Stepwise edits to a minibinder on a bacterial nucleotidyltransferase domain

The target was a nucleotidyltransferase domain-containing protein from Bacteria, a member of a broad class of enzymes that transfer nucleotide groups to their substrates. The binder was a 65-residue minibinder. Structures and binding outcomes alike were computed, and however plausible they look, they are predictions and not measurements.

Target sequence: MNIAKSKIKRRKSSVFRYKVIRKIRERISEYRPDKVYLFGSYARGEADELSDIDLVVIKETGEAFFDRIRHILKILDLNRAVDVLVYTPLEFQEMLQRENAFAEMILEEGILIYGR

Starting binder sequence: KKKKKKKKKKMTFADFFEPFYSAFQYLIDILNNGDSSDEKIKENIKILIRLEKKLDKLEEYYNKQ

This is the structural model for those sequences.
């Protein structure tokens, strides 16, 4: 079954997504990341209030994988599902150098919401 | 600047954990040994399960384009 995406065009107010993104920017600044990318339904403009928030955070840190994620979740404190991955700049650079498909997708389709 | 069109590489689970192979092994070790503090370990497992589900959906979407 193939439902044409043009029939389910986005009708949602962009104000909702803007407010969520602004809150993320404000709270994540305490963490002082290098960059934050949004991906998934929020990046595609398809999100609603029940949608997961999907983030990649680039941050120089010595923390272990799970500690990085818990740290961000505590800082964001959004009362909703957040999926986050945290890479150091070197880790993300090496993923790109190896043509890692996830890292390439983030650069091609992700939305930079914090940093340059 | 003209964007160069590039043939997409098929996305796999390994792509998400490339820099974190030891974290994946850590989870396996915990499941095999069963002697860990259960609250922090339970939280870590919940995080991995949620990420795996998200990554399954992303992999499915990305590889079908």
């Amino acid at each position: 079954m193939n439902i044409a995406k043009s029939k389910i065009k986005r009708r949602k107010s962009s104000v909702f997504r803007y407010k969520v993104i602004r809150k993320i920017r404000e709270r994540i600044s305490e963490y002082r990341p290098d960059k934050v990318y949004l991906f998934g339904s929020y990046a595609r403009g398809e999100a609603d209030e029940l949608s997961d928030i999907d983030l990649v955070v680039i941050k120089e840190t010595g923390e272990a994988f799970f500690d990085r994620i818990r740290h961000i979740l505590k800082i964001l404190d959004l009362n909703r599902a957040v999926d986050v991955l945290v890479y150091t700049p070197l880790e993300f650079q090496e993923m790109l150098q190896r043509e890692n498909a996830f890292a390439e997708m983030i650069l091609e389709e992700g939305i930079l919401i914090y940093g340059r | 600047k003209k964007k160069k069109k590039k043939k997409k590489k098929k996305m796999t689970f390994a792509d998400f954990f490339e820099p974190f192979y030891s974290a994946f092994q850590y989870l396996i070790d915990i499941l095999n040994n069963g002697d860990s503090s259960d609250e922090k370990i339970k939280e870590n497992i919940k995080i991995l399960i949620r990420l795996e589900k998200k990554l399954d959906k992303l992999e499915e979407y990305y590889n079908k384009q």

In the starting model, the binder's third helix lay along the target. Its N44, I47 and L48 met the target's F66, its L51 met F65 and L85, and its R50 and K54 formed salt bridges with the target's acids D83, D52 and D54. Further along, L58 and Y62 reached the target's M105. The segment before the second helix made a second contact area: the binder's M11 sat on the target's A101, F102 and M105, E18 paired with R98, and P19 and F20 lay against Y87 and E91. Most of the lysine-rich N-terminal tail touched nothing. Each step below was compared with the reference, the best design up to that point.

The first step combined K6R, P19V and N44F. K6 scarcely reached the target's E104, P19 packed against Y87, E91 and M95, and N44 lay on F66 while hydrogen-bonding to R70. Together the edits were predicted to be neutral for binding, and the reference stayed as it was. R6 found no steady partner, V19 kept only faint contact with Y87 and M95, and F44 held F66 but lost R70, probably because phenylalanine has no polar group to offer it.

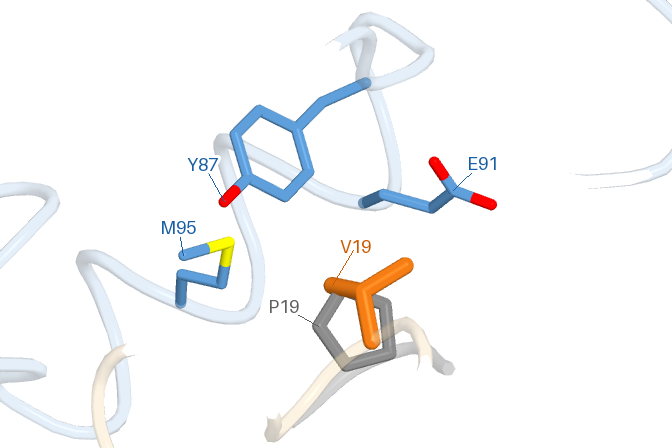
Close-up of P19V, with the old side chain in gray, the new one in orange and the target's Y87, E91 and M95 in blue. These views use one predicted model apiece and draw its polar contacts as dashes; only those that persist from model to model count as bonds in the text.

The second step combined K3L, E43L and R50N. K3 had no steady contact, E43 packed on the target's R70, and R50 packed on D83 and formed a salt bridge with it. Against the target, this variant was predicted to perform worse than the reference, which was kept. The model gave no trustworthy placement for the new side chains. One plausible factor is that asparagine, being uncharged, cannot form a salt bridge with D83, but the three edits were not separated.

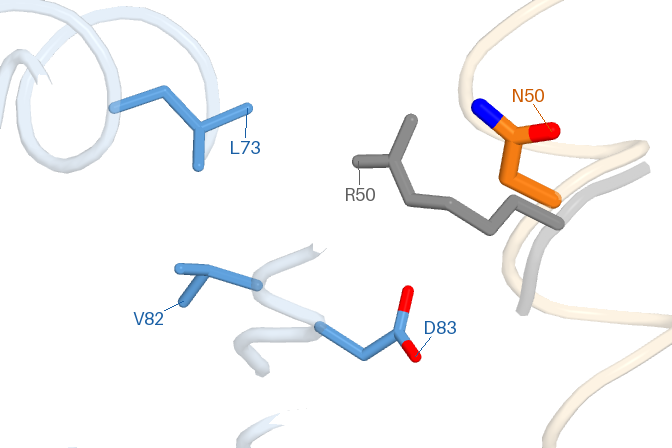
Close-up of R50N with the target's L73, V82 and D83.

The third step paired F16L with N44L. F16 packed on the target's F102 and its backbone hydrogen-bonded to Y87; N44 touched F66 and R70 as before. The predicted binding outlook was neutral, and neither edit was kept. L16 still packed on F102 and L44 on F66, while the hydrogen bonds to Y87 and R70 disappeared and the binder's Y26 gained one to D67. Leucine is also hydrophobic, which may be why the packing survived.

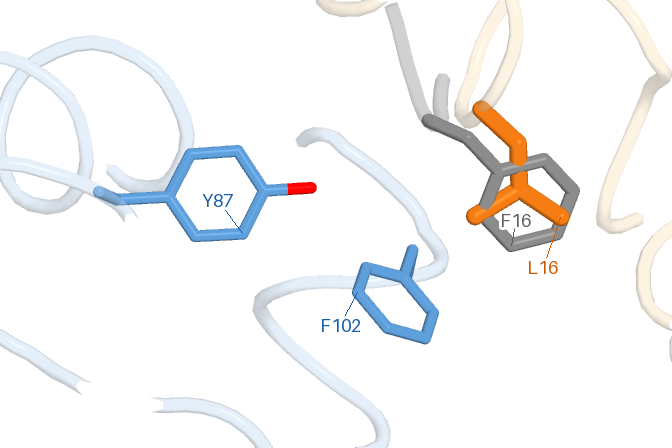
Close-up of F16L with the target's Y87 and F102.

The fourth step combined F20H, I47L and Y61R. F20 packed on the target's F65, R68, Y87 and E91, I47 on F66 and I69, and Y61 on R44. Were the binder to take on these edits, the predicted result would be an improvement in binding, so all three were carried forward. H20 kept its packing on F65 and E91 and added hydrogen bonds to R68 and E91. L47 held the same contacts as isoleucine, and R61 had no steady one. Histidine is both aromatic and polar, which may suit this mixed patch, though the gain belongs to the set.

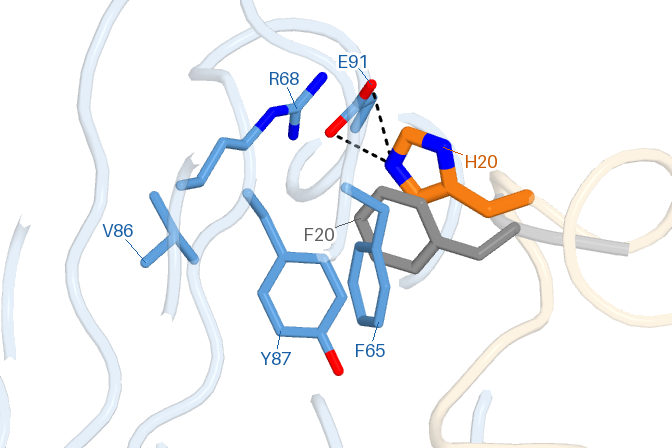
Close-up of F20H with the target's F65, R68, V86, Y87 and E91.

The fifth step combined K2R, N44D and E59A. K2 and E59 touched nothing steadily, while N44 packed on the target's F66 and hydrogen-bonded to R70. The set was predicted to be favorable for binding, and all three edits joined the reference. D44 stayed on F66 and formed a salt bridge with R70, although it also came near the like-charged D67. R2 and A59 remained without contacts. The new charge pairing with R70 is the likeliest visible reason, but the edits were not tested singly.

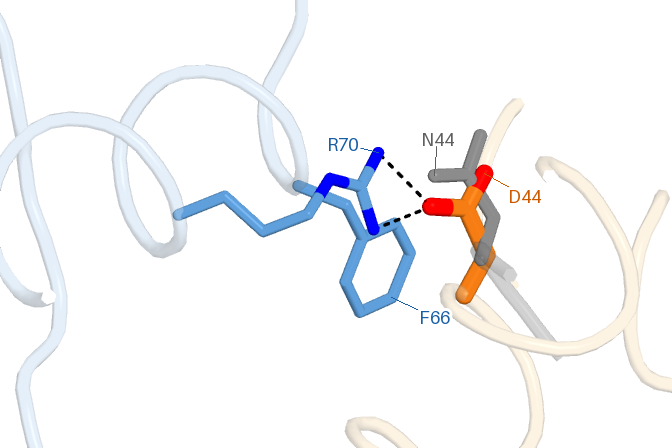
Close-up of N44D with the target's F66 and R70.

The sixth step paired M11E with P19A. M11 packed on the target's A101, F102 and M105, and P19 on Y87, E91 and M95. Against the target, the variant was predicted to perform far worse than the reference, which was unchanged. Neither new side chain could be placed reliably. Glutamate would bring a charge to a largely hydrophobic spot, a likely handicap, but the share owed to P19A is unknown.

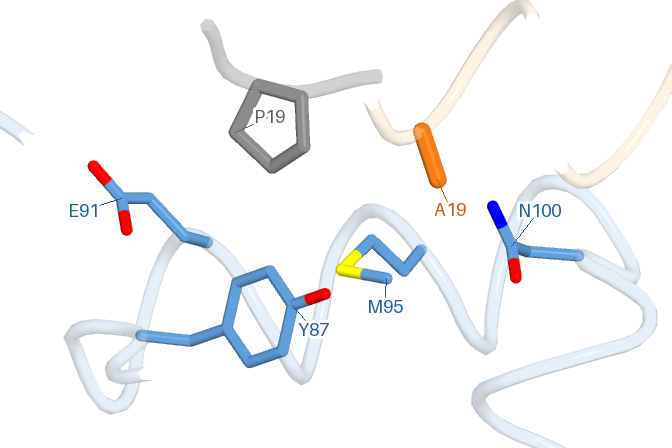
Close-up of P19A, the variant laid onto the earlier design's pose, with the target's Y87, E91, M95 and N100.

The seventh step combined A23P, N33S and D44N. A23 and N33 had no steady target contact; D44 packed on the target's F66 and bridged to R70. The predicted binding outlook was strongly negative, and the reference stood. N44 kept a hydrogen bond to R70 but left F66, and P23 and S33 touched nothing. Elsewhere, the binder's E18 lost its links to the target's R98 and N100. Proline tends to disrupt helices, so P23 may have disturbed the second helix, but its effect cannot be isolated.

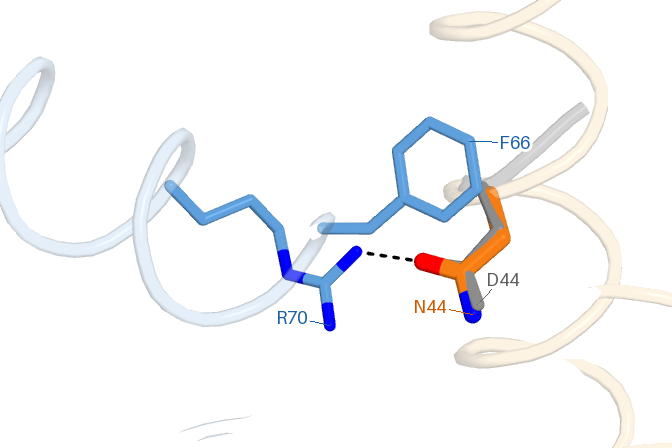
Close-up of D44N with the target's F66 and R70.

The eighth step combined K9I, F17L and E43R. The side chain of K9 hydrogen-bonded to the backbone of the target's R98 and E99, F17 packed on F65, and E43 lightly touched R70. Were the binder to take on these edits, the predicted result would be a loss of binding, and none was kept. I9 moved to A101, L17 lost F65, and R43 sat near R70. Two positive charges side by side repel, which may have contributed, as may the other losses.

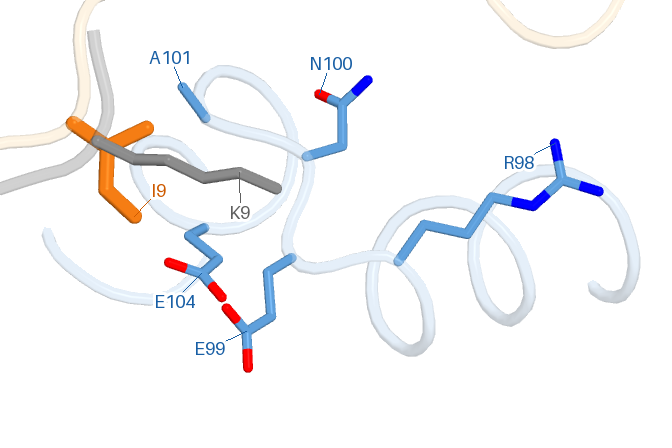
Close-up of K9I with the target's R98, E99, N100, A101 and E104.

The ninth step paired K10P with A23L. K10 made only slight contact with the target's A101, and A23 had no steady contact. The pair was predicted to be favorable for binding, and both edits were carried forward. P10 touched A101 as lightly as lysine had, whereas L23 now packed on F66. The larger hydrophobic side chain probably helped by reaching that ring, although the two edits were never separated.

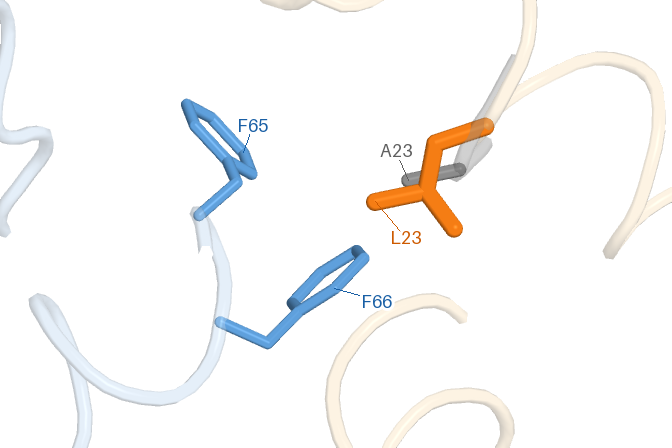
Close-up of A23L with the target's F65 and F66.

The tenth step combined L27W, K40Y and D44Y. L27 packed on the target's F66, K40 formed a salt bridge with D67 while lying near R70, and D44 touched F66 and bridged to R70. Against the target, the variant was predicted to perform far worse than the reference, which was retained. W27 lost F66, Y40 hydrogen-bonded to D67 and packed on R70, and Y44 kept only F66. Tyrosine carries no charge here, so both salt bridges were lost, a likely part of the cost.

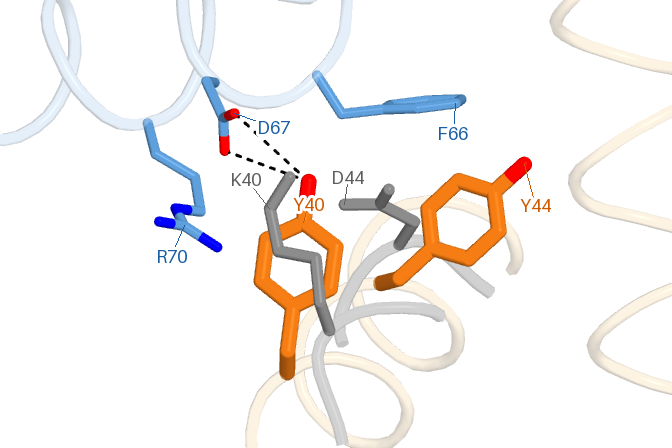
Close-up of K40Y and D44Y with the target's F66, D67 and R70.

The eleventh step combined K1Q, A14L and L58V. K1 and A14 made no steady contact, and L58 packed on the target's F39, F102 and M105. The predicted binding outlook was positive, and all three edits entered the reference. V58 kept F39 and M105 but not F102, while Q1 and L14 still touched nothing. The contacts do not account for this gain.

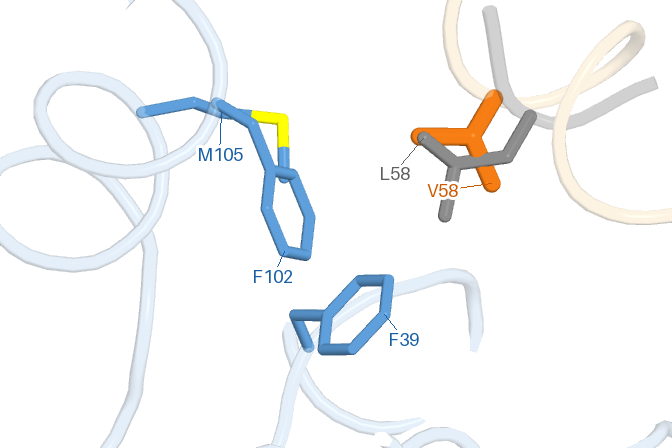
Close-up of L58V with the target's F39, F102 and M105.

The twelfth step paired K4P with E52I, at two positions without steady target contact. Were the binder to take on both, no change in binding would be expected, and the reference stayed. P4 and I52 also touched nothing, which fits a flat result.

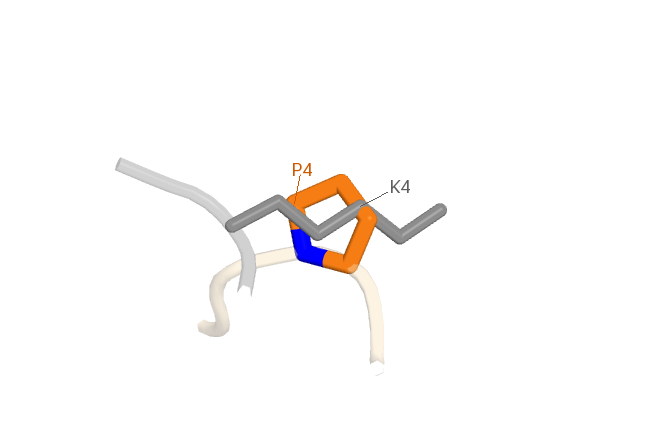
Close-up of K4P, with no target residue close enough to be drawn.

The thirteenth step combined F17M, P19R and Y62V. F17 packed on the target's F65 and F66, P19 on Y87, E91 and M95, and Y62 on M105. The set was predicted to be strongly unfavorable for binding, and it was dropped. M17 kept only F65, R19 exchanged its packing for a salt bridge with E94, and V62 hardly met M105. The binder's V58 also lost F39 and M105. One new salt bridge probably did not repay so much lost packing.

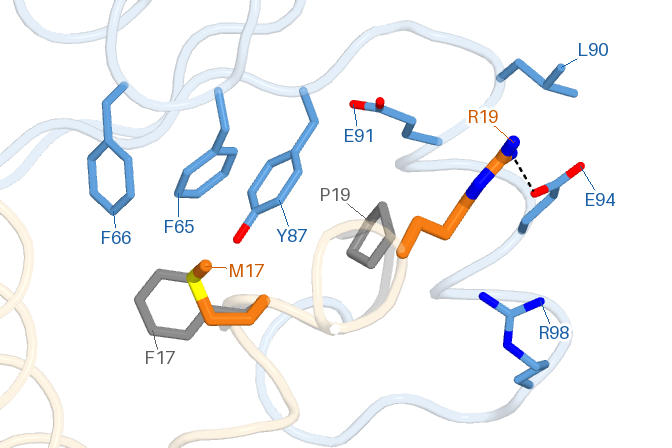
Close-up of P19R and F17M with the target's F65, F66, Y87, L90, E91, E94 and R98.

The fourteenth step combined F16I, K40R and L47I. F16 packed on the target's L85 and F102, with a backbone hydrogen bond to Y87; K40 bridged to D67 near R70; L47 packed on F66 and I69. Against the target, the variant was predicted to perform on par with the reference, which was kept. I16 and R40 preserved those contacts, and I47 added R70. The replacements were alike in charge or hydrophobic character, which likely explains the small effect.

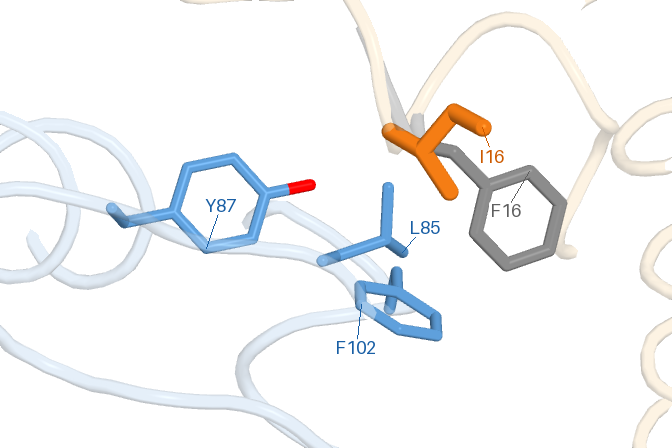
Close-up of F16I with the target's L85, Y87 and F102.

The fifteenth step combined F16L, K40R and L51I. F16 and K40 held the contacts just described, and L51 lightly touched the target's F66, I69, V84 and L85. The predicted binding outlook was negative, and the reference stood. L16 and R40 kept their contacts, while I51 packed on L85 alone. F16L and K40R had each appeared in a neutral set, which draws suspicion to L51I without proving it; the contacts give no clear reason.

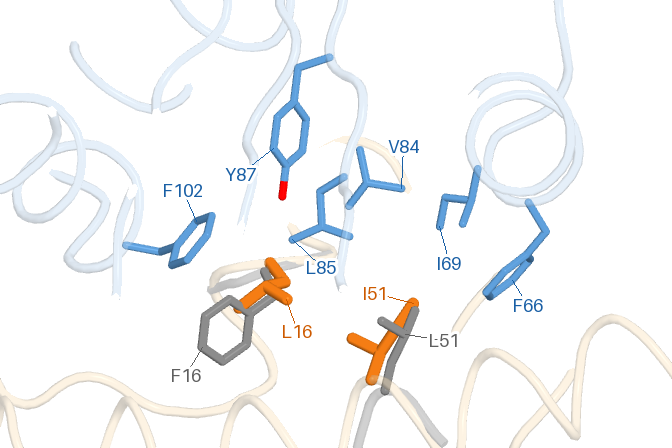
Close-up of F16L and L51I with the target's F66, I69, V84, L85, Y87 and F102.

The sixteenth step combined F16M, E18P and R61Y. F16 was placed as before, E18 packed on the target's R98 and hydrogen-bonded to N100, and R61 packed on R44 and bridged to E109. Were the binder to take on these edits, the predicted result would be no change in binding, and none was kept. M16 lost F102 but kept L85 and Y87, P18 packed on F65, Y87 and E91, and Y61 stayed on R44. New packing around P18 may have offset the lost polar contacts.

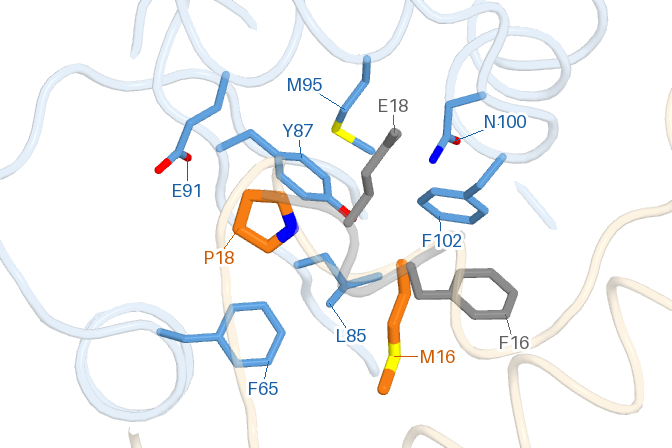
Close-up of E18P and F16M with the target's F65, L85, Y87, E91, M95, N100 and F102.

The seventeenth step paired F13V with L55A. F13 had no steady contact, and L55 packed on the target's L85. The pair was predicted to be favorable for binding, and both edits were carried forward. Neither V13 nor A55 touched the target, but the binder's L51 now packed on L85 and L47 on R70. L51 may have made up for the contact lost at L55, yet a similar exchange in the fourteenth step brought no gain, so the cause remains open.

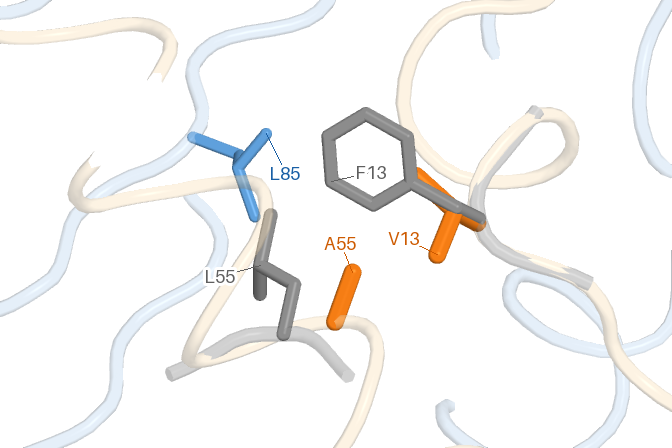
Close-up of L55A and F13V with the target's L85.

The eighteenth step combined Y21A, S22D and E52I, at three positions without steady target contact. Against the target, the variant was predicted to perform about as well as the reference, which was unchanged. The side chain of D22 hydrogen-bonded to the backbone of F65, while A21 and I52 touched nothing. Elsewhere, the binder's K40 lost its salt bridge with D67 and H20 its hydrogen bond to E91, losses that may have cancelled the gain.

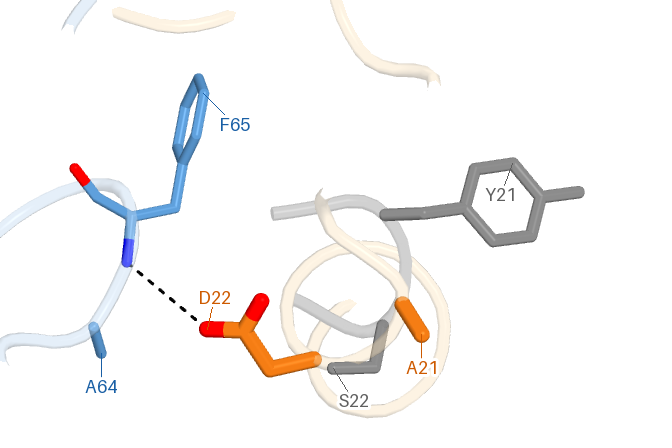
Close-up of S22D and Y21A, the old binder laid onto the new pose, with the target's A64 and F65.

The nineteenth step combined T12E, Y21A and F24Y, again at positions without steady contact. The predicted binding outlook was neutral, and the edits were not adopted. All three new residues stayed clear of the target. The binder's R61 gained a salt bridge with the target's E46, while Q65 lost its hydrogen bond to E109; such small exchanges fit a level result.

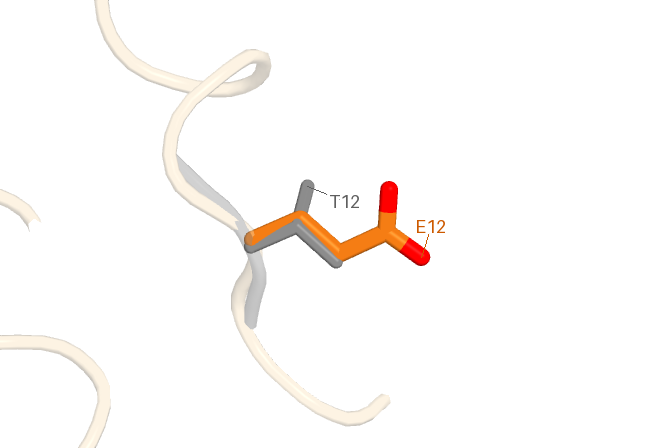
Close-up of T12E, with no target residue close enough to be drawn.

The best design overall was therefore the reference set at the seventeenth step. It was predicted to bind far better than the starting design, and its interface was modelled with confidence.

Final binder sequence: QRKKKKKKKPMTVLDFFEPHYSLFQYLIDILNNGDSSDEKIKEDIKLLIRLEKKADKVAERYNKQ

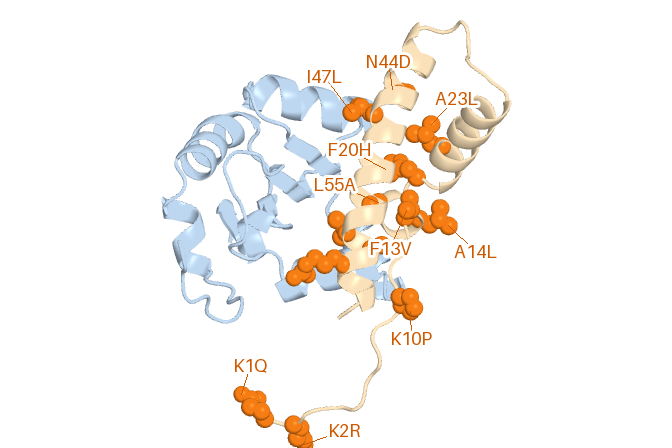
The whole final complex, with the target in pale blue, the binder in pale orange and the side chains that differ from the start as orange spheres.

Taken together, the predictions favor a binder that meets this target with a hydrophobic core bordered by matched charges. Around the target's F65, F66 and L85, they favor hydrophobic side chains at binder positions 17, 23, 27, 47, 48 and 51. Leucine and isoleucine both served at 47, whereas leucine or methionine at 17 appeared only in losing sets. Position 16 accepted several hydrophobic residues. At the other end, M11, V58 and Y62 supply packing around M105, and P19 covers Y87, E91 and M95; valine at 19 was tolerated in a neutral set, but alanine and arginine came only with large predicted losses. The charges call for an acid at 44 facing R70, a base at 40 facing D67, and R50 and K54 facing D52, D54 and D83; K54 itself was never varied. H20 adds polar contact beside F65. What the predictions advise against is a charge at position 11, a positive charge at 43 near R70, the loss of the charges at 40, 44 and 50, and proline at 23 within the second helix. Most of these warnings come from combined edits, so they mark where to be careful, not proven causes. Positions without target contact, such as 4, 12 and 52, appear freer to vary.